The target is Immunity protein 26 from Bacillota, possibly a single domain of it: MNLHLIQIKRSNKRPKAGDIFVVQPMEGIYYYGKVIYEKTYSIYEMFNDFPLIYIYDHTTNKLCMPQTLDKILIAPLLTNYTPWSRRYFYTIGNIPVTDAEKQLDCGFKAYSILDSKHEDPFYRDIHGERIDYTPKYGAPFGLHSYKGINYELCRALNIED

The starting design is a 63-residue minibinder: SRKEKIALLLMSYINMFPDQDDPKALRRFLRRFGVTEEEAKEVLREFRPAHREAFLRYFPGFA

Folding the sequences together gives this model.
Amino acid sequence: MNLHLIQIKRSNKRPKAGDIFVVQPMEGIYYYGKVIYEKTYSIYEMFNDFPLIYIYDHTTNKLCMPQTLDKILIAPLLTNYTPWSRRYFYTIGNIPVTDAEKQLDCGFKAYSILDSKHEDPFYRDIHGERIDYTPKYGAPFGLHSYKGINYELCRALNIED
Amino acid sequence: SRKEKIALLLMSYINMFPDQDDPKALRRFLRRFGVTEEEAKEVLREFRPAHREAFLRYFPGFA
Repeated sequence: MNLHLIQIKRSNKRPKAGDIFVVQPMEGIYYYGKVIYEKTYSIYEMFNDFPLIYIYDHTTNKLCMPQTLDKILIAPLLTNYTPWSRRYFYTIGNIPVTDAEKQLDCGFKAYSILDSKHEDPFYRDIHGERIDYTPKYGAPFGLHSYKGINYELCRALNIED
Repeated sequence: SRKEKIALLLMSYINMFPDQDDPKALRRFLRRFGVTEEEAKEVLREFRPAHREAFLRYFPGFA
């Protein structure tokens, strides 16, 4: 998939829980995300201590602090810092993470990598532990970069190459 | 299992570092997690075809 995300401004500080960031998937169209955990524990060492985010289904044509963030577009996503350092996520403020956000019925949707007998898809909780139920929100399992964020956001918004 | 963890490590590398195709950088990364190149190649042979092709697009020398 081509890179559709449009750069905004560089954010050089590590993201913190409650940080509200802007992402621009199309010229002049802004979506908003929130850092839910700044450092996420995972049973997979390579995923440890990276931020877990939600992207909300709230859009504006001006870069401004949203009044409400309640409808989920994509959750959960585990990401490295490249979306901020490459100017694709611009932090505009902080709203403390709510108990409802921490208790969101979400998990990672996964597919078997190996030639195996696992039923696909299967789900993992935010710590990477396999779960035997389907969460309400199931975003792809893995540690994303700005390109992975581009793919997932474009897919959620039906943006084609 | 170890095979599943190694498989995840390989696919995660190309997701985390999509601009890199340097085999030296990959080998250094694998070494941090106690995984040899030979081990990685063995696990790669057990990948489902779509995942194997996606990985080899970045690192064809691991075939």

The site consists largely of target loops. The binder's first helix lies against target Tyr44, Met46, Phe47, Phe141 and Leu143, and binder Asp19 pairs with target Arg86 and Lys147. Binder Phe47, Arg48 and His51 meet the target loop around Ile113. All structures and outcomes described here come from computation, not from experiment.

In step 1, if the binder takes on glutamate 4 to arginine and arginine 48 to valine, its engagement with the target is predicted to be impaired. Val48 keeps the backbone hydrogen bond and packing with target Ile113, but gives up Ser112, Leu114 and the salt bridge to Asp120. Arg4 hydrogen-bonds to target His118 while approaching the like charge of Arg130. Either change could be costly, and the starting design remains the baseline.

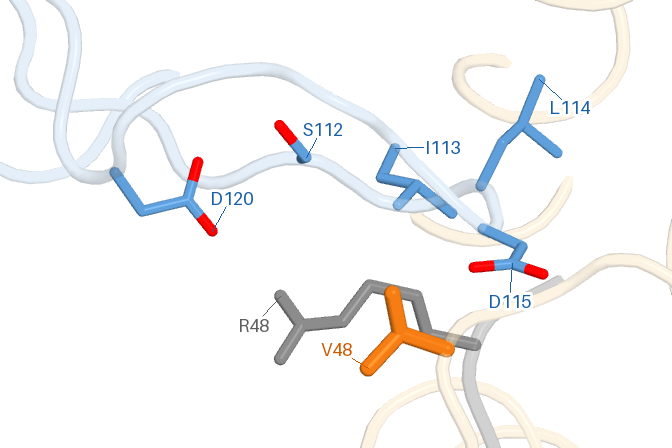
Arginine 48 to valine near target Ser112, Ile113 and Asp120, with the old side chain gray, the new one orange and target residues blue. These views use one predicted model apiece and draw its polar contacts as dashes; only those that persist from model to model count as bonds in the text.

The step 2 mutant, arginine 48 to lysine with histidine 51 to phenylalanine, is predicted to be affinity-enhancing. Lys48 retains the salt bridge to target Asp120 and the backbone bond to Ile113, though not the hydrogen bond to Ser112. Phe51, in helix 4, reaches target Tyr111 as well as Ile113, suggesting that a nonpolar ring suits this patch. The two effects are not separated, and both substitutions enter the baseline.

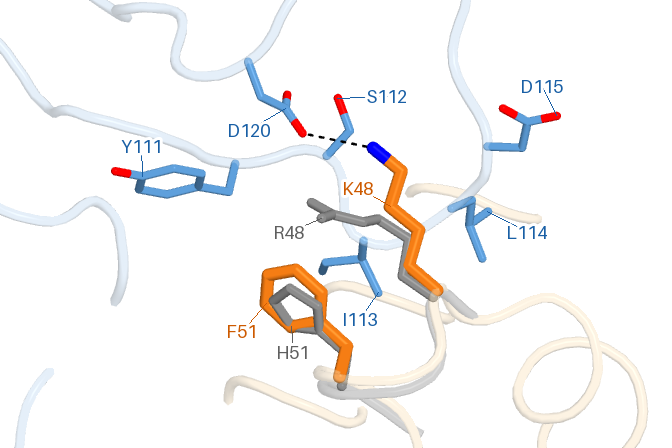
Arginine 48 to lysine and histidine 51 to phenylalanine, with target Tyr111, Ile113 and Asp120.

After glutamine 20 to serine, valine 43 to phenylalanine and phenylalanine 51 to alanine in step 3, the binder is expected to hold the target far more loosely than the baseline does. Ala51 still meets target Ile113 but cannot reach Tyr111, and neither Ser20 nor Phe43 makes a lasting contact. Hydrogen bonds to target Ser145 and Tyr146 also disappear. Removal of the ring plausibly contributes.

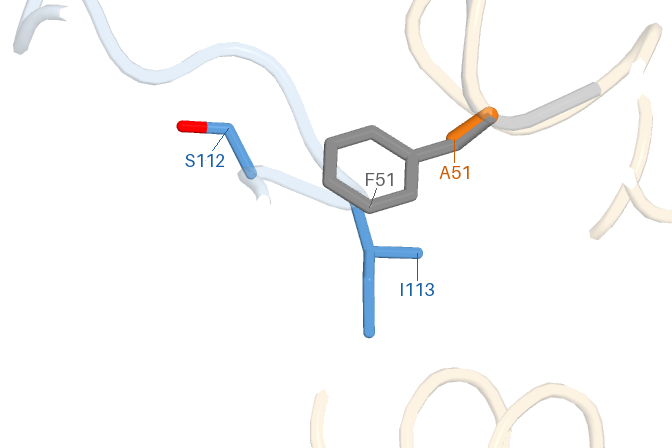
Phenylalanine 51 to alanine near target Ser112 and Ile113, with the old binder overlaid on the new pose.

With glutamate 4 to lysine, phenylalanine 33 to isoleucine and phenylalanine 51 to asparagine in step 4, predicted engagement is greatly impaired. In helix 2, Ile33 loses the contacts its predecessor makes with target Glu45 and Met46. Asn51 hydrogen-bonds to the target backbone at Ser112 and Ile113 but leaves Tyr111, and Lys4 only grazes the surface. The new polar bonds apparently do not make up for the aromatic packing.

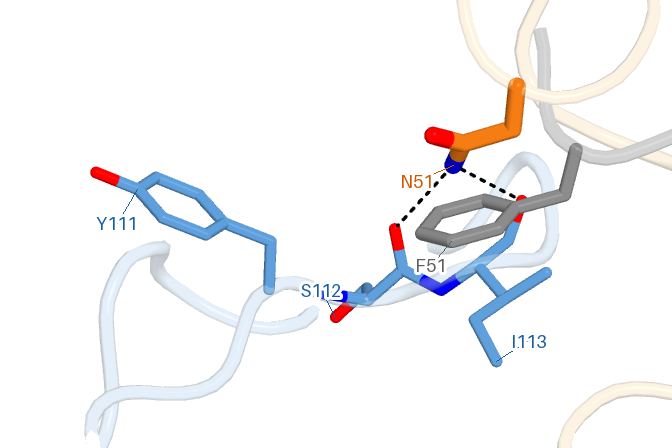
Phenylalanine 51 to asparagine, with target Tyr111, Ser112 and Ile113.

Step 5 combines leucine 9 to aspartate, asparagine 15 to leucine and phenylalanine 51 to leucine, and its computed classification is affinity-reducing. Asp9 sets a charge against nonpolar target Met46, and Leu51 touches target Ile113 without Tyr111, both plausible penalties. Leu15 still bonds to target Ser145, since that interaction uses the binder's backbone.

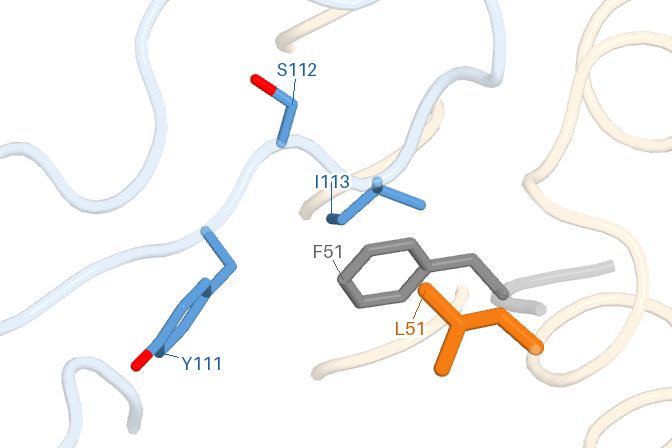
Phenylalanine 51 to leucine, with target Tyr111, Ser112 and Ile113.

After glutamate 4 to arginine, leucine 9 to proline and phenylalanine 47 to tryptophan in step 6, the modelled hold is far looser than the baseline's. No reliable placement of the binder emerges, so contacts cannot explain the result. Proline lacks the amide hydrogen a helix needs and may disrupt helix 1, although its effect is not isolated.

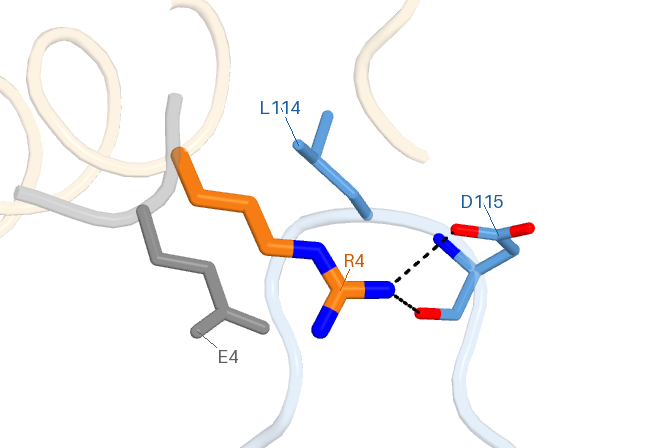
Glutamate 4 to arginine, with target Leu114 and Asp115.

If the binder takes on leucine 8 to valine and serine 12 to asparagine, as in step 7, its engagement is expected to be preserved. Val8 keeps target Tyr44 and Phe141 and exchanges Met46 and Ile113 for Phe47. One helical turn along, Asn12 adds contact with target Met46 and a hydrogen bond to the Leu143 backbone. Gains and losses may cancel, and the baseline is unchanged.

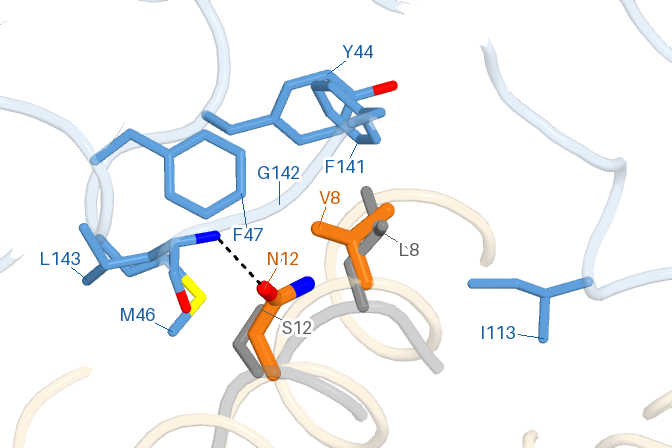
Leucine 8 to valine and serine 12 to asparagine, with target Tyr44, Met46, Phe47, Phe141 and Leu143.

The step 8 mutant, threonine 36 to serine, is predicted to be affinity-neutral. Neither side chain at this binder loop position touches the target consistently, which fits the lack of effect. The baseline keeps threonine.

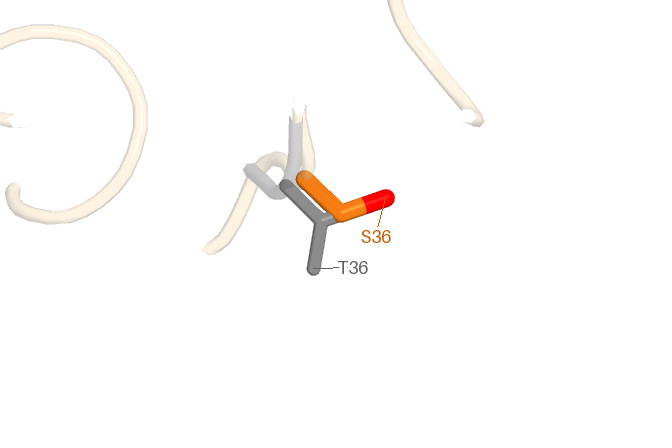
Threonine 36 to serine, with no target residue near enough to be drawn.

After valine 43 to tryptophan in step 9, the binder is predicted to hold on far more loosely than the baseline. Val43, in helix 3, only brushes target Leu114, and Trp43 has no stable partner on the target. Elsewhere, binder Leu8 leaves target Ile113, and hydrogen bonds to target Ser145 and Tyr146 vanish, although other contacts form. The bulky ring may act indirectly, by shifting the binder's helices.

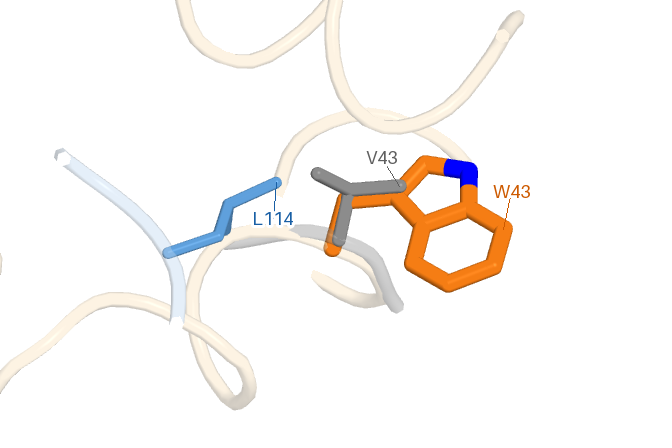
Valine 43 to tryptophan, with target Leu114.

With leucine 8 to alanine, methionine 16 to tyrosine and phenylalanine 51 to alanine in step 10, computed engagement is severely impaired. Ala8 loses target Met46, Ile113 and Phe141 while gaining Phe47, and Ala51 scarcely reaches target Ile113. Tyr16 adds packing on target His144 and backbone bonds to Ser145 and Gly148. These additions seem unable to offset the loss of nonpolar bulk.

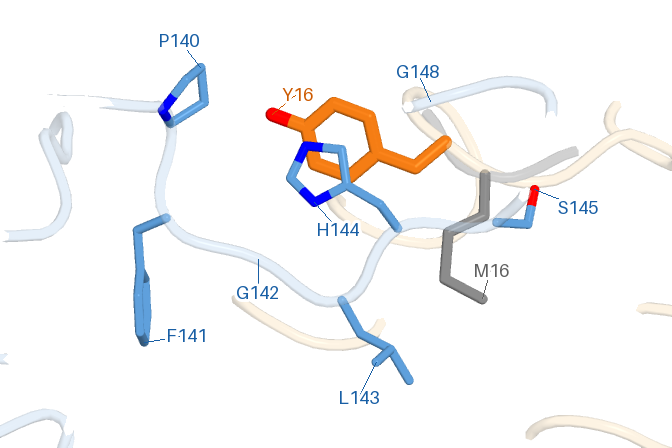
Methionine 16 to tyrosine near target Leu143, His144, Ser145 and Gly148, with the old binder overlaid on the new pose.

Step 11 brings glutamate 46 to asparagine, phenylalanine 47 to isoleucine and lysine 48 to arginine, and is modelled as strongly affinity-reducing. Ile47 still rests on target Ile113 and Leu114, and binder position 46 stays marginal. Arg48 keeps the salt bridge to target Asp120 and bonds to the Ser112 backbone, but no longer packs against Ser112 or Leu114. These modest differences do not account for so large a drop.

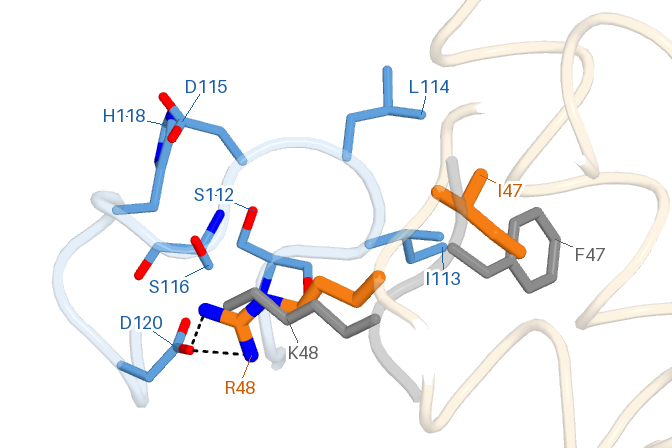
Lysine 48 to arginine and phenylalanine 47 to isoleucine, with target Ser112, Ile113, Leu114 and Asp120.

After lysine 3 to glycine, methionine 16 to serine and phenylalanine 51 to serine in step 12, the expected hold is looser than the baseline's. Ser16 trades packing on target Leu143 for hydrogen bonds to Asn80 and the Leu143 backbone. Ser51 only skims the target loop, and binder position 3 remains peripheral. Reduced hydrophobic contact is again a possible cause.

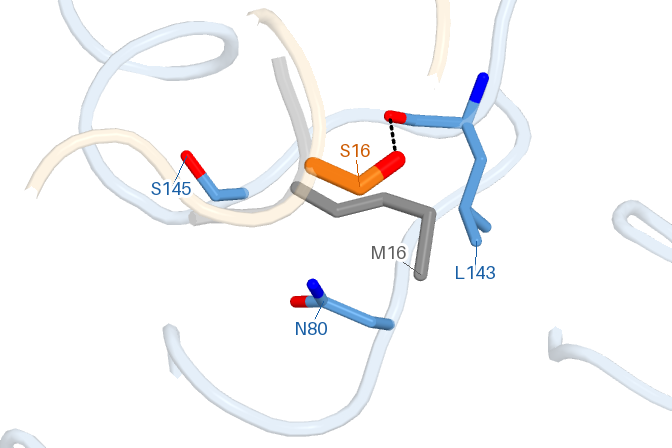
Methionine 16 to serine, with target Asn80, Leu143 and Ser145.

In step 13, if the binder takes on serine 1 to glycine, serine 12 to asparagine and methionine 16 to alanine, its engagement is predicted to be enhanced. Where Ser12 meets only target Phe47, Asn12 also reaches Met46 and hydrogen-bonds to the Leu143 backbone. Ala16 stays against target Leu143 and gains a backbone bond to Asn80, while Gly1 makes no lasting contact. A smaller residue at 16 may let helix 1 settle around the asparagine's bond, but no single substitution can be credited. All three join the baseline.

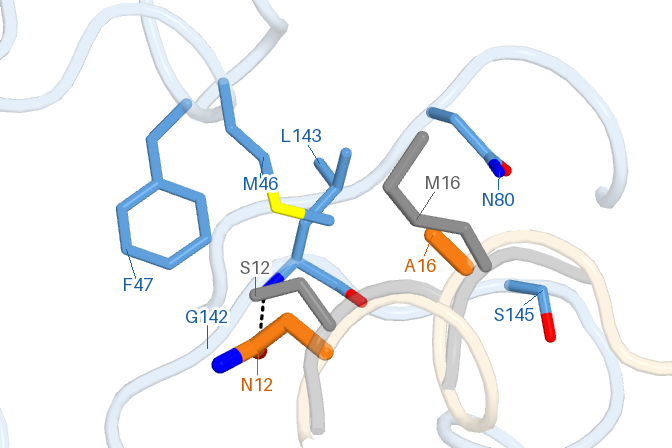
Serine 12 to asparagine and methionine 16 to alanine, with target Met46, Phe47, Asn80 and Leu143.

The step 14 mutant, glutamate 4 to phenylalanine with lysine 48 to asparagine, is computed to be strongly affinity-reducing. In the current baseline, Glu4 pairs with target Arg124 and Lys48 with target Asp120. Phe4 instead lies against target Tyr44 and Arg124, and Asn48 retains only the backbone bond to target Ile113. The loss of charge pairing and loop packing probably outweighs the new aromatic contact.

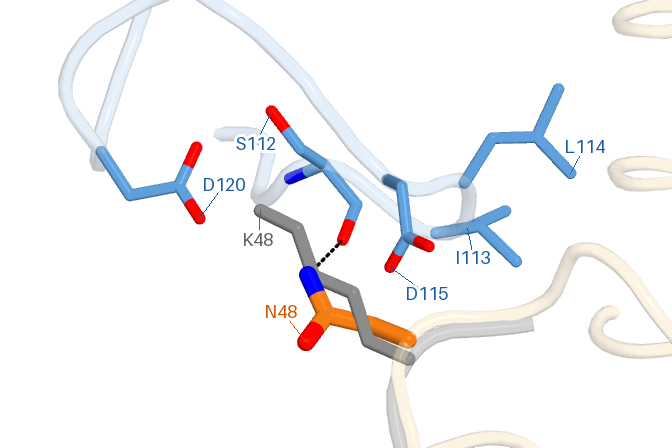
Lysine 48 to asparagine, with target Ser112, Ile113, Leu114 and Asp120.

After lysine 48 to tryptophan in step 15, the predicted grip is far weaker than the baseline's. The complex cannot be modelled with confidence, so the new contacts are unknown. This lone substitution does show that position 48 is sensitive, presumably because a broad, neutral ring can neither pair with target Asp120 nor lie along the loop as lysine does.

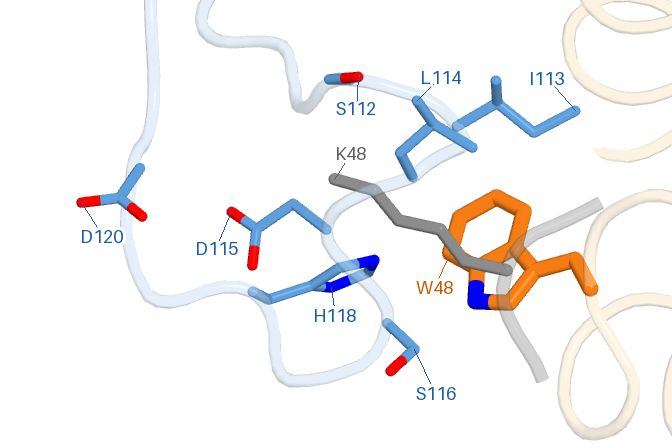
Lysine 48 to tryptophan, with target Ser112, Ile113, Leu114 and Asp120.

With glutamate 4 to methionine, lysine 5 to arginine and phenylalanine 51 to leucine in step 16, engagement is expected to be impaired. Met4 touches target Leu114 but forfeits the salt bridge to Arg124, and Leu51 again falls short of target Tyr111. Arg5 stays on target Tyr44 and gains a salt bridge to Glu45, which appears to be insufficient compensation.

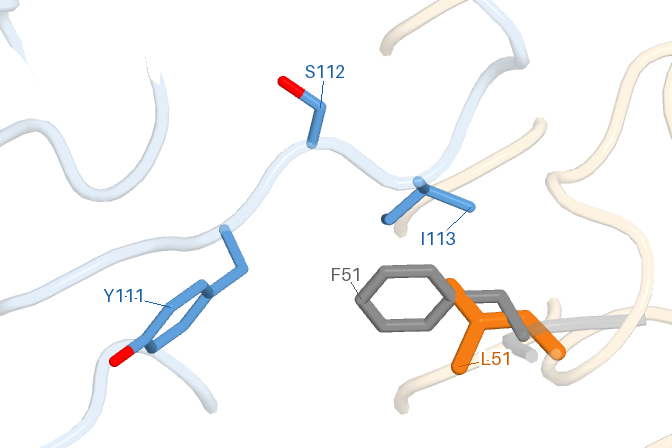
Phenylalanine 51 to leucine, with target Tyr111, Ser112 and Ile113.

Step 17 combines leucine 8 to tyrosine, phenylalanine 33 to histidine and lysine 48 to asparagine, and its predicted classification is strongly affinity-reducing. Tyr8 keeps leucine's contacts and adds packing and a hydrogen bond with target Arg124. However, His33 loses target Glu45 and Met46, and Asn48 again keeps only its backbone bond. The losses at 33 and 48 offer the most direct explanation, though Tyr8 may also contribute.

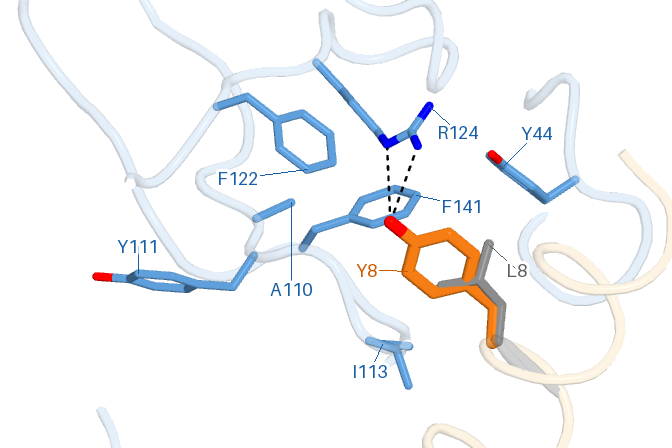
Leucine 8 to tyrosine, with target Tyr44, Ile113, Arg124 and Phe141.

After leucine 8 to valine in step 18, the binder is predicted to hold the target more tightly than the baseline does. Val8 stays against target Tyr44 and Phe141 and releases Ile113, while binder Glu4 gains packing and a hydrogen bond with target Tyr44. The shorter side chain may let helix 1 sit closer to that ring. Because Val8 with Asn12 is neutral in step 7, the benefit seems to depend on context, possibly on Ala16. Val8 enters the baseline.

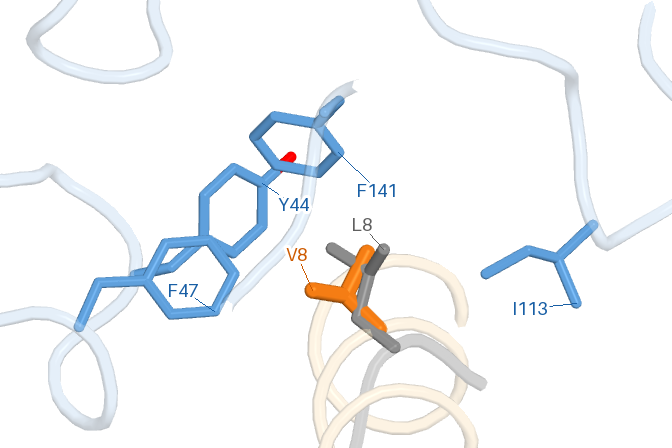
Leucine 8 to valine, with target Tyr44, Phe47, Ile113 and Phe141.

If the binder takes on valine 8 to tyrosine and glutamine 20 to aspartate, as in step 19, its modelled engagement is impaired. Tyr8 adds contact with target Ile113 and a hydrogen bond to Arg124, but binder Glu4 no longer packs against target Tyr44. Asp20 has no consistent target contact. Crowding by the larger ring is plausible, although an effect of the added charge cannot be excluded. Neither substitution is kept.

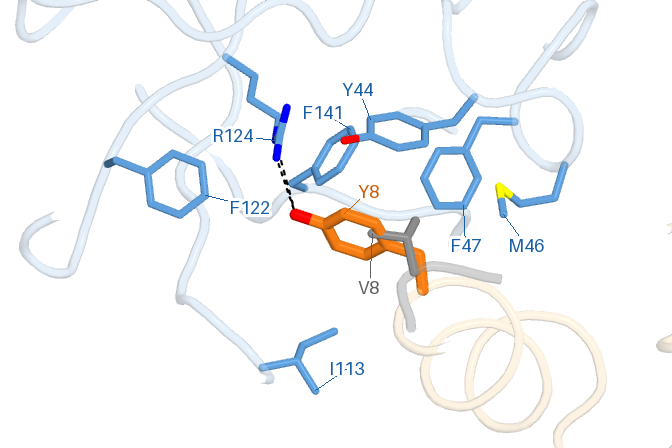
Valine 8 to tyrosine, with target Tyr44, Ile113, Arg124 and Phe141.

The best design overall is that of step 18, which differs from the start by Gly1, Val8, Asn12, Ala16, Lys48 and Phe51. Its interface is modelled with confidence, and its predicted binding is far better than that of the starting design.

Its sequence is: GRKEKIAVLLMNYINAFPDQDDPKALRRFLRRFGVTEEEAKEVLREFKPAFREAFLRYFPGFA

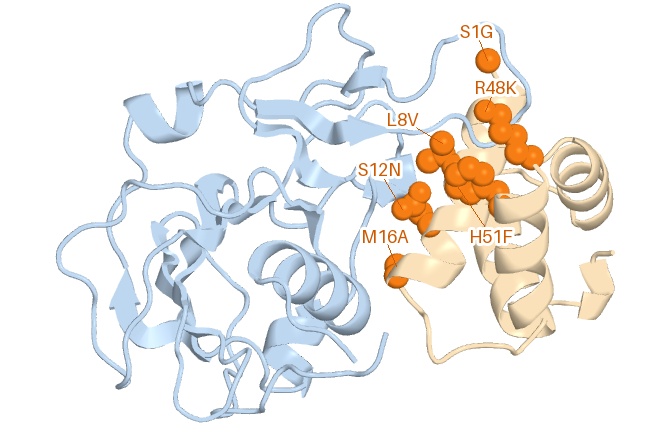
The final complex, with the target pale blue, the binder pale orange and side chains that differ from the start as orange spheres.

Against this target, the predictions favor compact side chains along the binder's first helix: valine at 8 against target Tyr44 and Phe141, asparagine at 12 bonding to the target Leu143 backbone, and alanine at 16 beside it. At the target's Ile113 loop they favor a slender, positive lysine at 48 that reaches Asp120, flanked by phenylalanines at 47 and 51. Binder Leu9 and Phe33 give target Met46 nonpolar cover, while acidic Glu4 pairs with target Arg124 and the untested Asp19 with target Arg86 and Lys147.

The predictions disfavor tryptophan at binder position 43 or 48, each tested alone. From combined substitutions, and so with less certainty, they also disfavor removing the charge at 48, replacing Glu4 or the phenylalanines at 33, 47 and 51, putting alanine or tyrosine at 8, and putting aspartate or proline at 9. New hydrogen bonds generally do not improve predicted binding when they come at the expense of this packing and charge pairing.